Student: The target is an Actinomycetota protein, the Activator of Hsp90 ATPase homologue 1/2-like C-terminal domain-containing protein, or possibly one domain of it: MTTSTLPTLRGTATVALPLARAFAFFTDSFGSWWPAAYHIGSAEMADAVVEPRVGGRWYERGVDGSECDWGRVLAWEPPHRLLLTWQINGHWQFDPDPRRASEIEIRFTAYTPEQTTVTLEHRHLDRLVDGRAIHDTIAERGGGWSTLLELFRRTAESAS

The starting binder is a nanobody: QVQLVESGGGLVQAGGSLRLSCAASGITISRSYMGWYRQAPGKERELVAGINAGSGSTYYADSVKGRFTISRDNAKNTVYLQMNSLKPEDTAVYYCAARGFGILAAKYWGQGTQVTVSS

The predicted pose of the binder on its target:
């Protein structure tokens, strides 16, 4: 039996940081490189956080102190791998049901001792309510995740 | 520059109807997620109806299902909210909102239009 699924969305960047520092900046400093305009909650975004543990939250905090969850940490394997759920559906609302969650895997691979390749795969968007609309919008615009990883790269290299 | 301009609000008796319009410029609504939010005094802004780009699939909050209908006219770049069987609890400022492409899309808001439902 064959099920219809949406293609995996991908991004990549190579950042001039050693492996462990690239992982740490991506995670510990998540809110420093994630664009504030790219948020889900109703209030302007003041911060975005990835909690450093399996079962941790991935969420934003608004300037009014409100919080809006984006997903959960499924795997926390420094310095090589982060697996998150993305639980924001095609109507831009958090869906707490993990059976309807898409998944984002970020891998960190040493390219040289001073450079790290970061790869991102966003999978299972078809699990989200109306996830094809999100998938096709990201794919049509041609660089949602690669554009974000380029911002990560520039921010990380400027901070070092 | 993105602008969203709501109109069609007003005072109406319970059981009545209103049609809200949201005229968009600087963004193409057929390629955007479009939504109607409302905010009553002292409450958080809530999504009451939404319509996806592409598929055109719709969402309705449970409190308005069967009474409200979101639609769009791509040629006029305008989104509508037909509000039937209005209740005093529907009293709020209604905001049109848009998100451009992708999960990275910036959110844009209109200035809002007041809807008041008298008992």
């Amino acid at each position: 039996m064959t099920t219809s699924t949406l293609p995996t969305l991908r991004g990549t960047a190579t950042v001039a940081l050693p492996l462990a520092r690239a992982f740490a900046f991506f995670t510990d400093s998540f809110g420093s490189w994630w664009p504030a305009a790219y948020h889900i909650g109703s209030a302007e975004m003041a911060d975005a956080v990835v909690e450093p543990r399996v079962g941790g939250r991935w969420y934003e905090r608004g300037v009014d102190g409100s919080e809006c969850d984006w997903g959960r940490v499924l795997a926390w394997e420094p310095p090589h791998r982060l697996l998150l759920t993305w639980q924001i559906n095609g109507h831009w609302q958090f869906d707490p049901d993990p059976r309807r969650a898409s998944e984002i895997e970020i891998r960190f691979t040493a390219y040289t001792p001073e450079q790290t390749t970061v790869t991102l795969e966003h999978r299972h968007l078809d699990r989200l309510v109306d996830g094809r609309a999100i998938h096709d919008t990201i794919a049509e615009r041609g660089g949602g995740w690669s554009t974000l990883l380029e911002l990560f790269r520039r921010t990380a290299e400027s901070a070092s | 520059q993105v602008q969203l301009v709501e109109s069609g609000g007003g005072l109406v008796q319970a059981g009545g109807s209103l049609r809200l319009s949201c005229a968009a410029s600087g963004i193409t609504i057929s390629r955007s997620y479009m939504g109607w939010y409302r905010q009553a005094p002292g409450k958080e802004r809530e999504l009451v109806a939404g319509i996806n780009a592409g598929s055109g699939s719709t969402y309705y909050a449970d409190s308005v299902k069967g009474r409200f209908t979101i639609s769009r006219d791509n040629a006029k770049n305008t989104v509508y909210l037909q509000m039937n069987s209005l209740k005093p609890e529907d009293t709020a400022v209604y905001y049109c909102a848009a998100r451009g492409f992708g999960i990275l899309a910036a959110k844009y808001w209109g200035q809002g239009t007041q809807v008041t439902v008298s008992s």

How does it sit on the target?

Tutor: All the structures and binding effects here are inferred by computation, not observed. Residues are numbered sequentially along each chain, without an antibody scheme.

In the binder's CDR3 loop, Ile103 and Leu104 meet a hydrophobic patch formed by target Trp34, Tyr38, Ile138, Trp145 and Leu148. Binder Tyr33, Leu47 and Tyr59 cover the target's His91–Gln93 loop. Binder Asn52 and Ser57 hydrogen-bond to target Asp130, while binder Arg99 and Lys107 bond to the target backbone around Ile40. This design is our first baseline.

Student: Binder Leu104 rests against target Trp34, Tyr38 and Leu148. Is binding lost with L104M?

Tutor: No, it's predicted to be preserved. Methionine keeps the Tyr38 and Leu148 contacts but drops Trp34. A flexible hydrophobic side chain seems an adequate replacement, but without a gain the baseline keeps leucine.

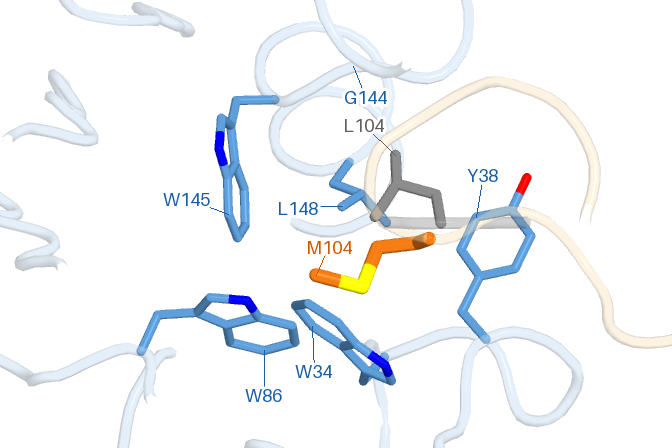
L104M, with the old side chain gray, the new one orange, and target residues including Trp34, Tyr38 and Leu148 blue. Throughout, dashed lines are the polar contacts of just the one model drawn; the text counts only contacts that most of the models share.

Student: Binder Tyr33, in CDR1, hydrogen-bonds to target His91 and lies against both His91 and Trp92. What does Y33S do to binding?

Tutor: It greatly weakens predicted binding, so tyrosine stays. The variant has no reliable pose from which to read contacts. Serine keeps a hydroxyl, but probably lacks the reach and broad surface to engage those target rings.

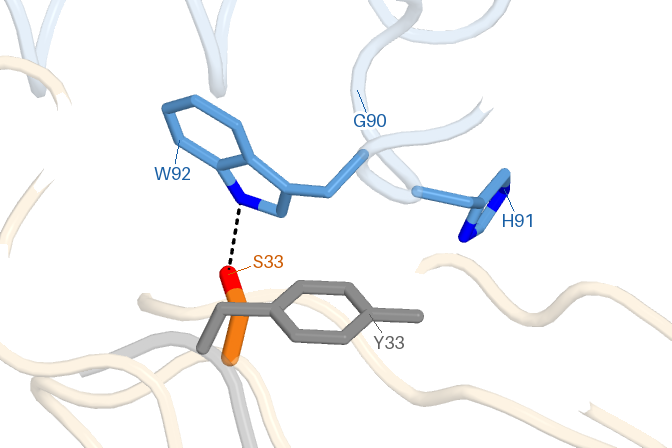
Y33S beside target Gly90, His91 and Trp92.

Student: Binder Gly102 only grazes target Thr137. Characterise the binding outcome of G102T.

Tutor: Unchanged binding, as modelled. Threonine makes the same faint contact, so there seems to be room for a side chain but little for it to grip. The baseline stands.

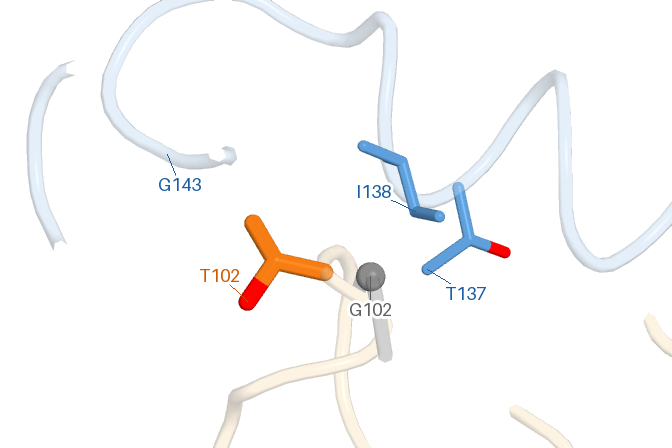
G102T near target Thr137, Ile138 and Gly143.

Student: Binder Gly100 has no consistent partner on the target. Is binding better after G100V, or not?

Tutor: Not better; the prediction is unchanged, and glycine stays. Valine finds no partner either. Added hydrophobic surface generally helps only if something buries it.

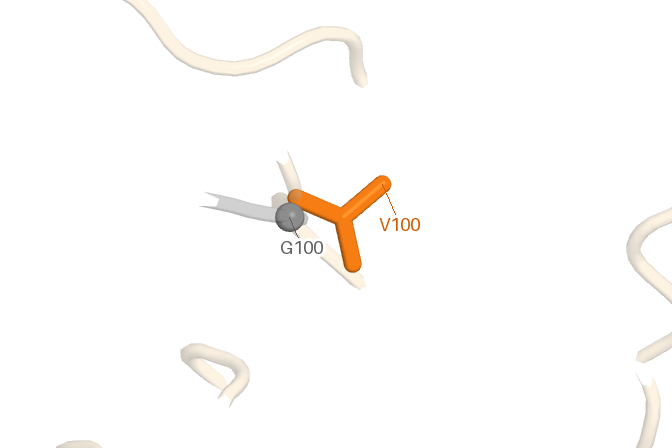
G100V, with no target residue near enough to draw.

Student: Binder Phe101 leans on target Arg141. Up, down, or flat: how does the F101P variant affect binding?

Tutor: Flat, by prediction, so the baseline holds. Proline gives up Arg141 and merely brushes target Thr137 and Glu140, which suggests the aromatic contact contributes little.

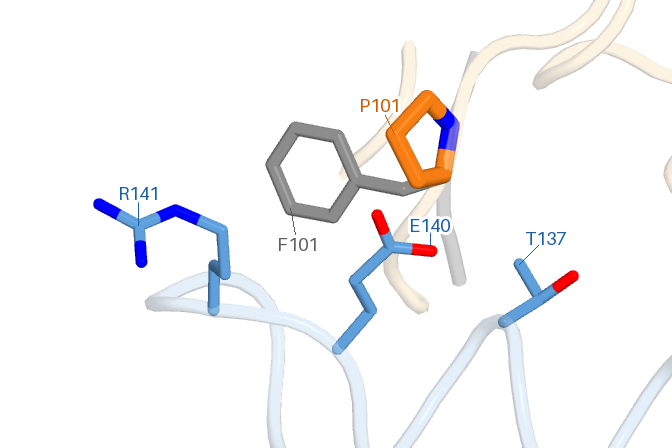
F101P with target Thr137, Glu140 and Arg141.

Student: Binder Tyr33 engages target His91 and Trp92, while binder Ala105 skims target Ala37 and Tyr38. Is binding lost with Y33Q+A105T?

Tutor: Yes, predicted binding declines, and neither substitution is kept. The pose is too uncertain to assign contacts. Losing the tyrosine ring is a plausible cause, given Y33S, but A105T may contribute.

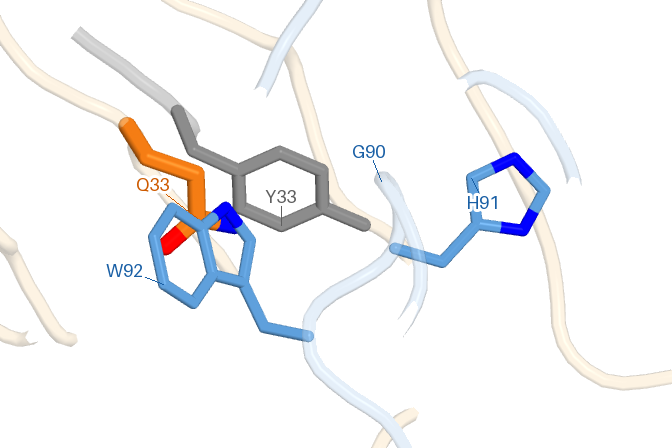
Y33Q beside target Gly90, His91 and Trp92.

Student: Binder Arg31 forms a salt bridge with target Glu140 but also sits near the positive target Arg141. What does R31K do to binding?

Tutor: Nothing notable; computed binding holds steady, and arginine stays. Lysine loses the salt bridge and only just reaches Arg141. Perhaps attraction and repulsion roughly cancel here.

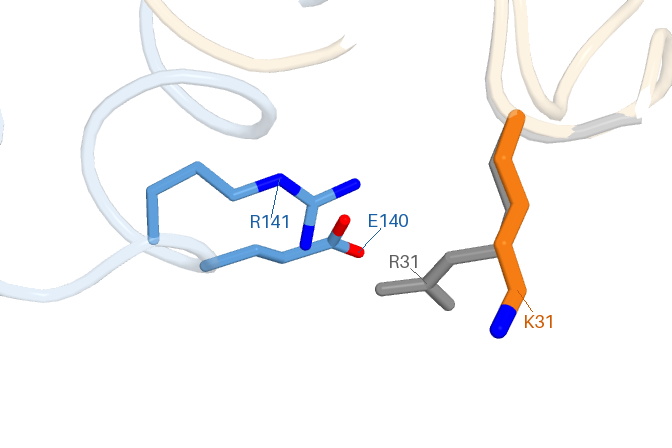
R31K near target Glu140 and Arg141.

Student: In CDR2, binder Ser57 hydrogen-bonds to target Asp130. Binder Tyr59 lies across target His91 and Gln93, hydrogen-bonding to the latter. Characterise the outcome of S57N+Y59W.

Tutor: Unchanged binding is predicted, so the pair isn't adopted. Asparagine keeps the Asp130 bond and adds close contact with that residue. Tryptophan covers His91 and Gln93 without the hydrogen bond. Each may be neutral, or their effects may offset.

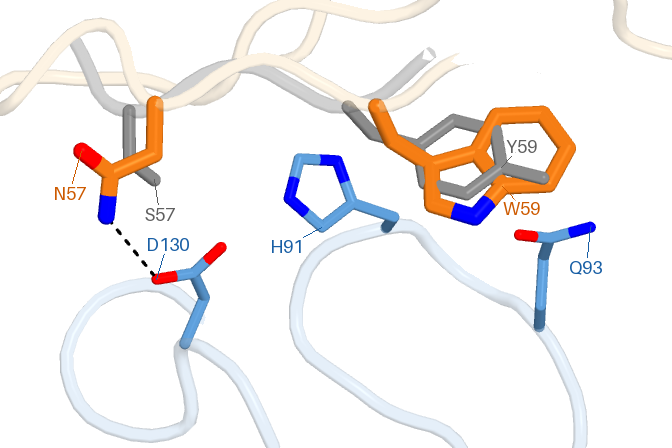
S57N+Y59W with target His91, Gln93 and Asp130.

Student: Binder Ser57 still bonds to target Asp130, and binder Ile103 nestles against target Ile138 and Trp145. Is binding better after S57N+I103F, or not?

Tutor: Better, yes, in the prediction, and this variant becomes the baseline. Asparagine retains the Asp130 bond, while phenylalanine keeps both hydrophobic partners and reaches target Leu148. Binder Arg99 also settles against target Ile40. The larger ring plausibly fills the space between the target's helices more fully, though neither substitution is tested alone.

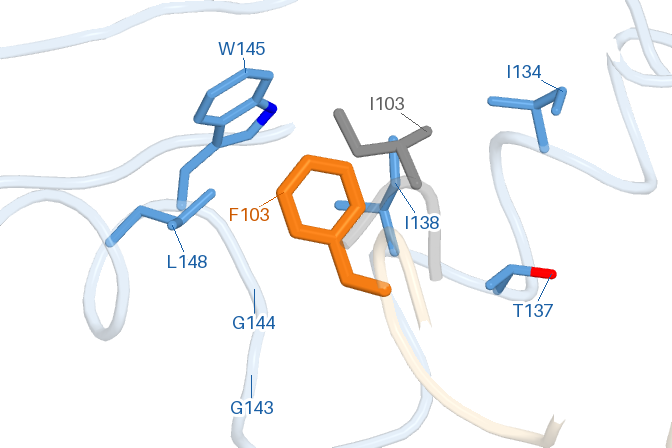
I103F among target residues including Ile138, Trp145 and Leu148.

Student: Binder Tyr59 still spans target His91 and Gln93, with its hydrogen bond to Gln93. Up, down, or flat for Y59L?

Tutor: Down, as computed, so tyrosine stays. Leucine touches only His91. Elsewhere, binder Asn57 gains contact with target Asp130, binder Arg31 moves away from target Arg141, and binder Arg99 loses its packing against target Ile40. Leucine may be too short to cover the loop as a large, flat ring does.

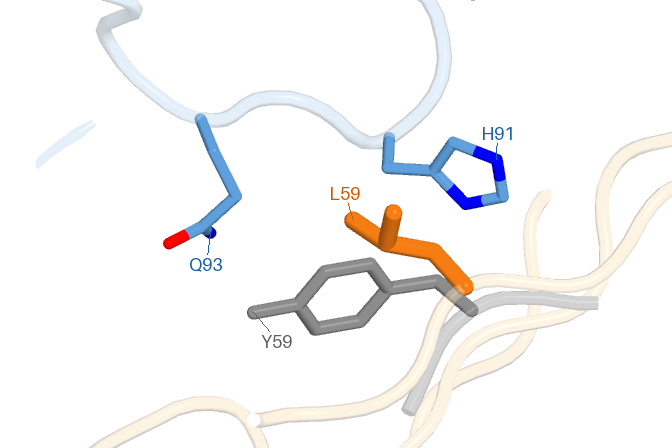
Y59L beside target His91 and Gln93.

Student: Binder Tyr59 has those same partners, and binder Phe103 contacts target Ile138, Trp145 and Leu148. Is binding lost with Y59Q+F103T?

Tutor: Yes, predicted binding declines sharply, and no trustworthy pose emerges. The baseline is retained. Replacing both rings with smaller polar groups probably strips packing from two parts of the interface, but their shares of the loss can't be separated.

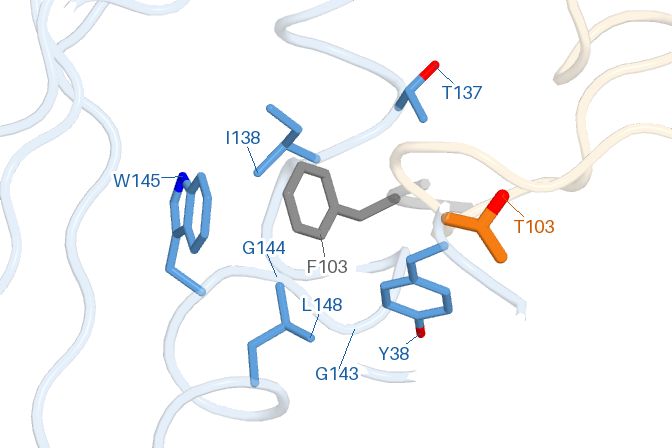
F103T among target residues including Tyr38, Ile138, Trp145 and Leu148.

Student: Binder Phe101 still rests on target Arg141. What does F101M do to binding?

Tutor: Nothing notable in the model, so it isn't carried forward. Methionine scarcely reaches Arg141, and binder Arg99 loses its hydrogen bond and packing with target Ile40. As with proline, the ring appears dispensable.

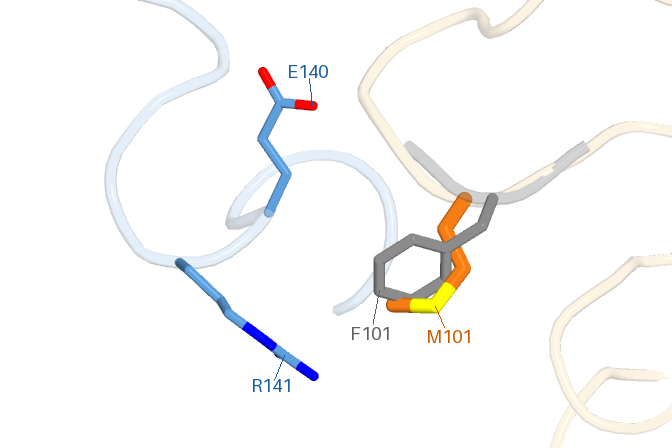
F101M near target Glu140 and Arg141.

Student: In this baseline, binder Asn52 hydrogen-bonds to target Asp130. Characterise the binding outcome of N52T.

Tutor: Improved binding is predicted, making this the new baseline. Threonine gives up the bond and fits against target Ala133, while binder Asn57 packs more closely with Asp130. A compact, branched side chain may suit the small alanine surface, especially as Asp130 already has a polar partner.

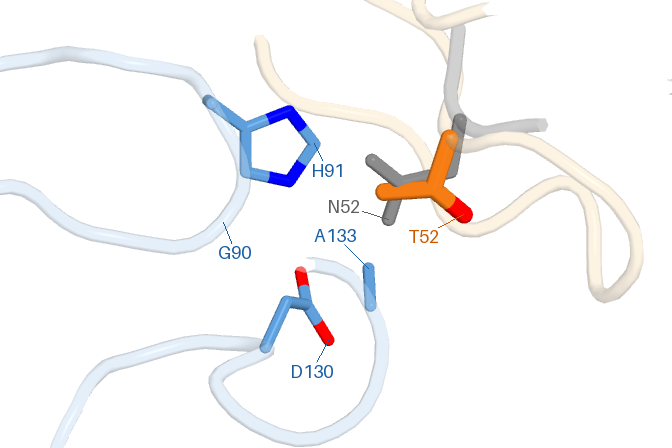
N52T with target Gly90, His91, Asp130 and Ala133.

Student: Now binder Tyr59 is modelled against target His91 alone, and binder Phe101 against target Arg141. Is binding better after Y59W+F101G, or not?

Tutor: Not better; expected binding is unchanged, and so is the baseline. Tryptophan covers target His91 and Gln93, while glycine makes no lasting contact. This fits the idea that binder position 59 accepts another large aromatic and position 101 matters little.

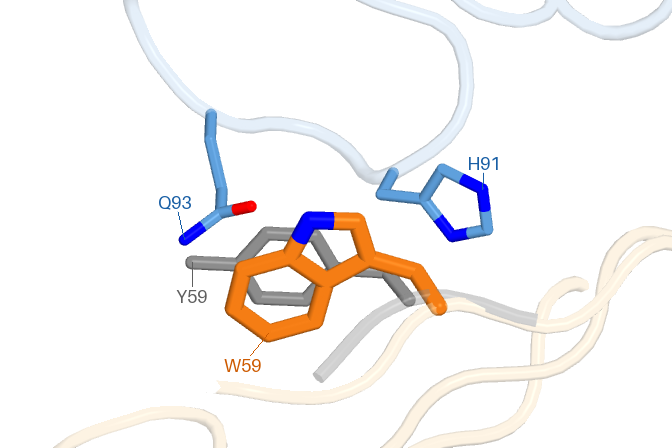
Y59W beside target His91 and Gln93.

Student: Binder Lys107 hydrogen-bonds to the backbone of target Ile40 and Gly41. Up, down, or flat: how does K107L affect binding?

Tutor: Up, by prediction, and leucine joins the baseline. It makes only light contact with target His39, Gly41 and Ser42, and binder Phe101 loses its contact with target Arg141. These contacts don't explain the gain. One possibility is that leucine avoids the cost of partly burying a charge.

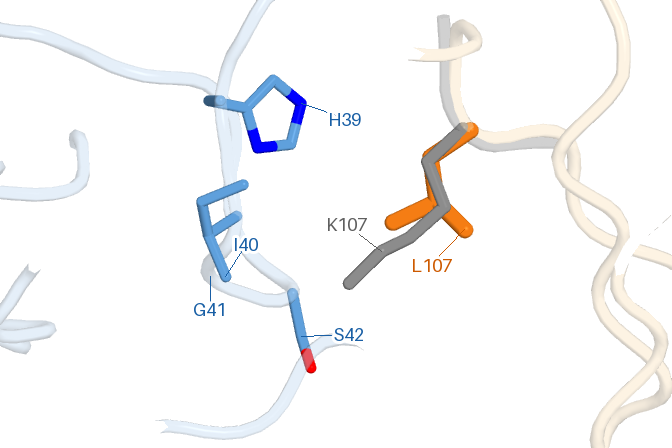
K107L alongside target His39, Ile40, Gly41 and Ser42.

Student: Here binder Tyr59 again covers target His91 and Gln93 and hydrogen-bonds to Gln93. Is binding lost with Y59H?

Tutor: Yes, computed binding falls steeply, so tyrosine stays. Histidine contacts only His91, and binder Tyr33 loses its hydrogen bond to that residue. Aromaticity alone seems insufficient: this smaller, more polar ring may cover too little of the loop and unsettle its neighbour.

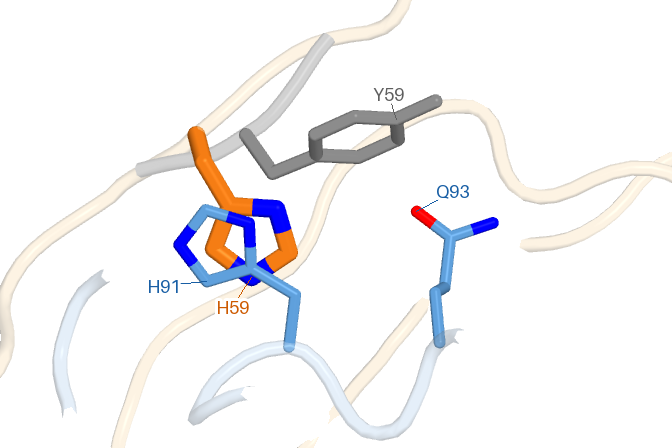
Y59H beside target His91 and Gln93.

Student: Which design comes out best overall?

Tutor: The one carrying N52T+S57N+I103F+K107L, which has a confidently modelled interface and is predicted to bind far better than the start. Its sequence is: QVQLVESGGGLVQAGGSLRLSCAASGITISRSYMGWYRQAPGKERELVAGITAGSGNTYYADSVKGRFTISRDNAKNTVYLQMNSLKPEDTAVYYCAARGFGFLAALYWGQGTQVTVSS

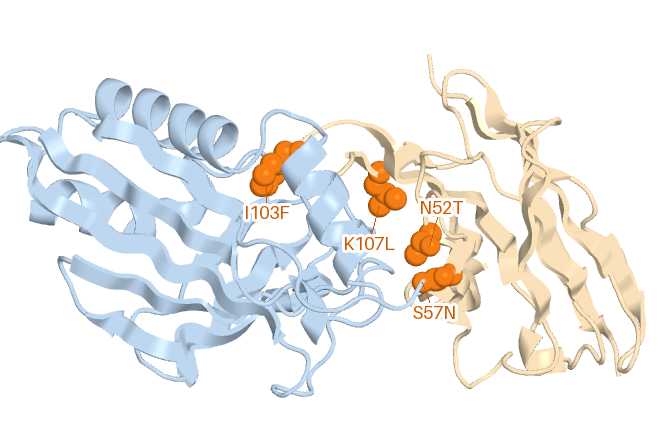
The final complex, with the target pale blue, the binder pale orange, and the side chains changed by N52T+S57N+I103F+K107L as orange spheres.

Student: So what does this target want from a binder?

Tutor: The predictions favor bulky hydrophobic side chains at binder positions 103 and 104. In the final model, binder Phe103 contacts target Tyr38, Ile138, Gly144, Trp145 and Leu148, and binder Leu104 meets target Trp34, Tyr38, Trp86, Trp92 and Ile138. Methionine is tolerated at 104.

They also favor large aromatics against the target's His91–Gln93 loop: tyrosine at binder position 33, and tyrosine at 59, where tryptophan looks acceptable in paired substitutions. Around these anchors, they favor binder Thr52 against target Ala133 and leucine over lysine at binder position 107. Binder Asn57 supplies a hydrogen bond to target Asp130, though its separate benefit is unproven. Binder Arg99 bonds to the backbone of target His39 and Ile40 but is never varied.

The substitutions tried at binder positions 31 and 100–102 make little predicted difference. What the predictions warn against is trading the binder's rings at 33, 59 and probably 103 for smaller or more polar side chains.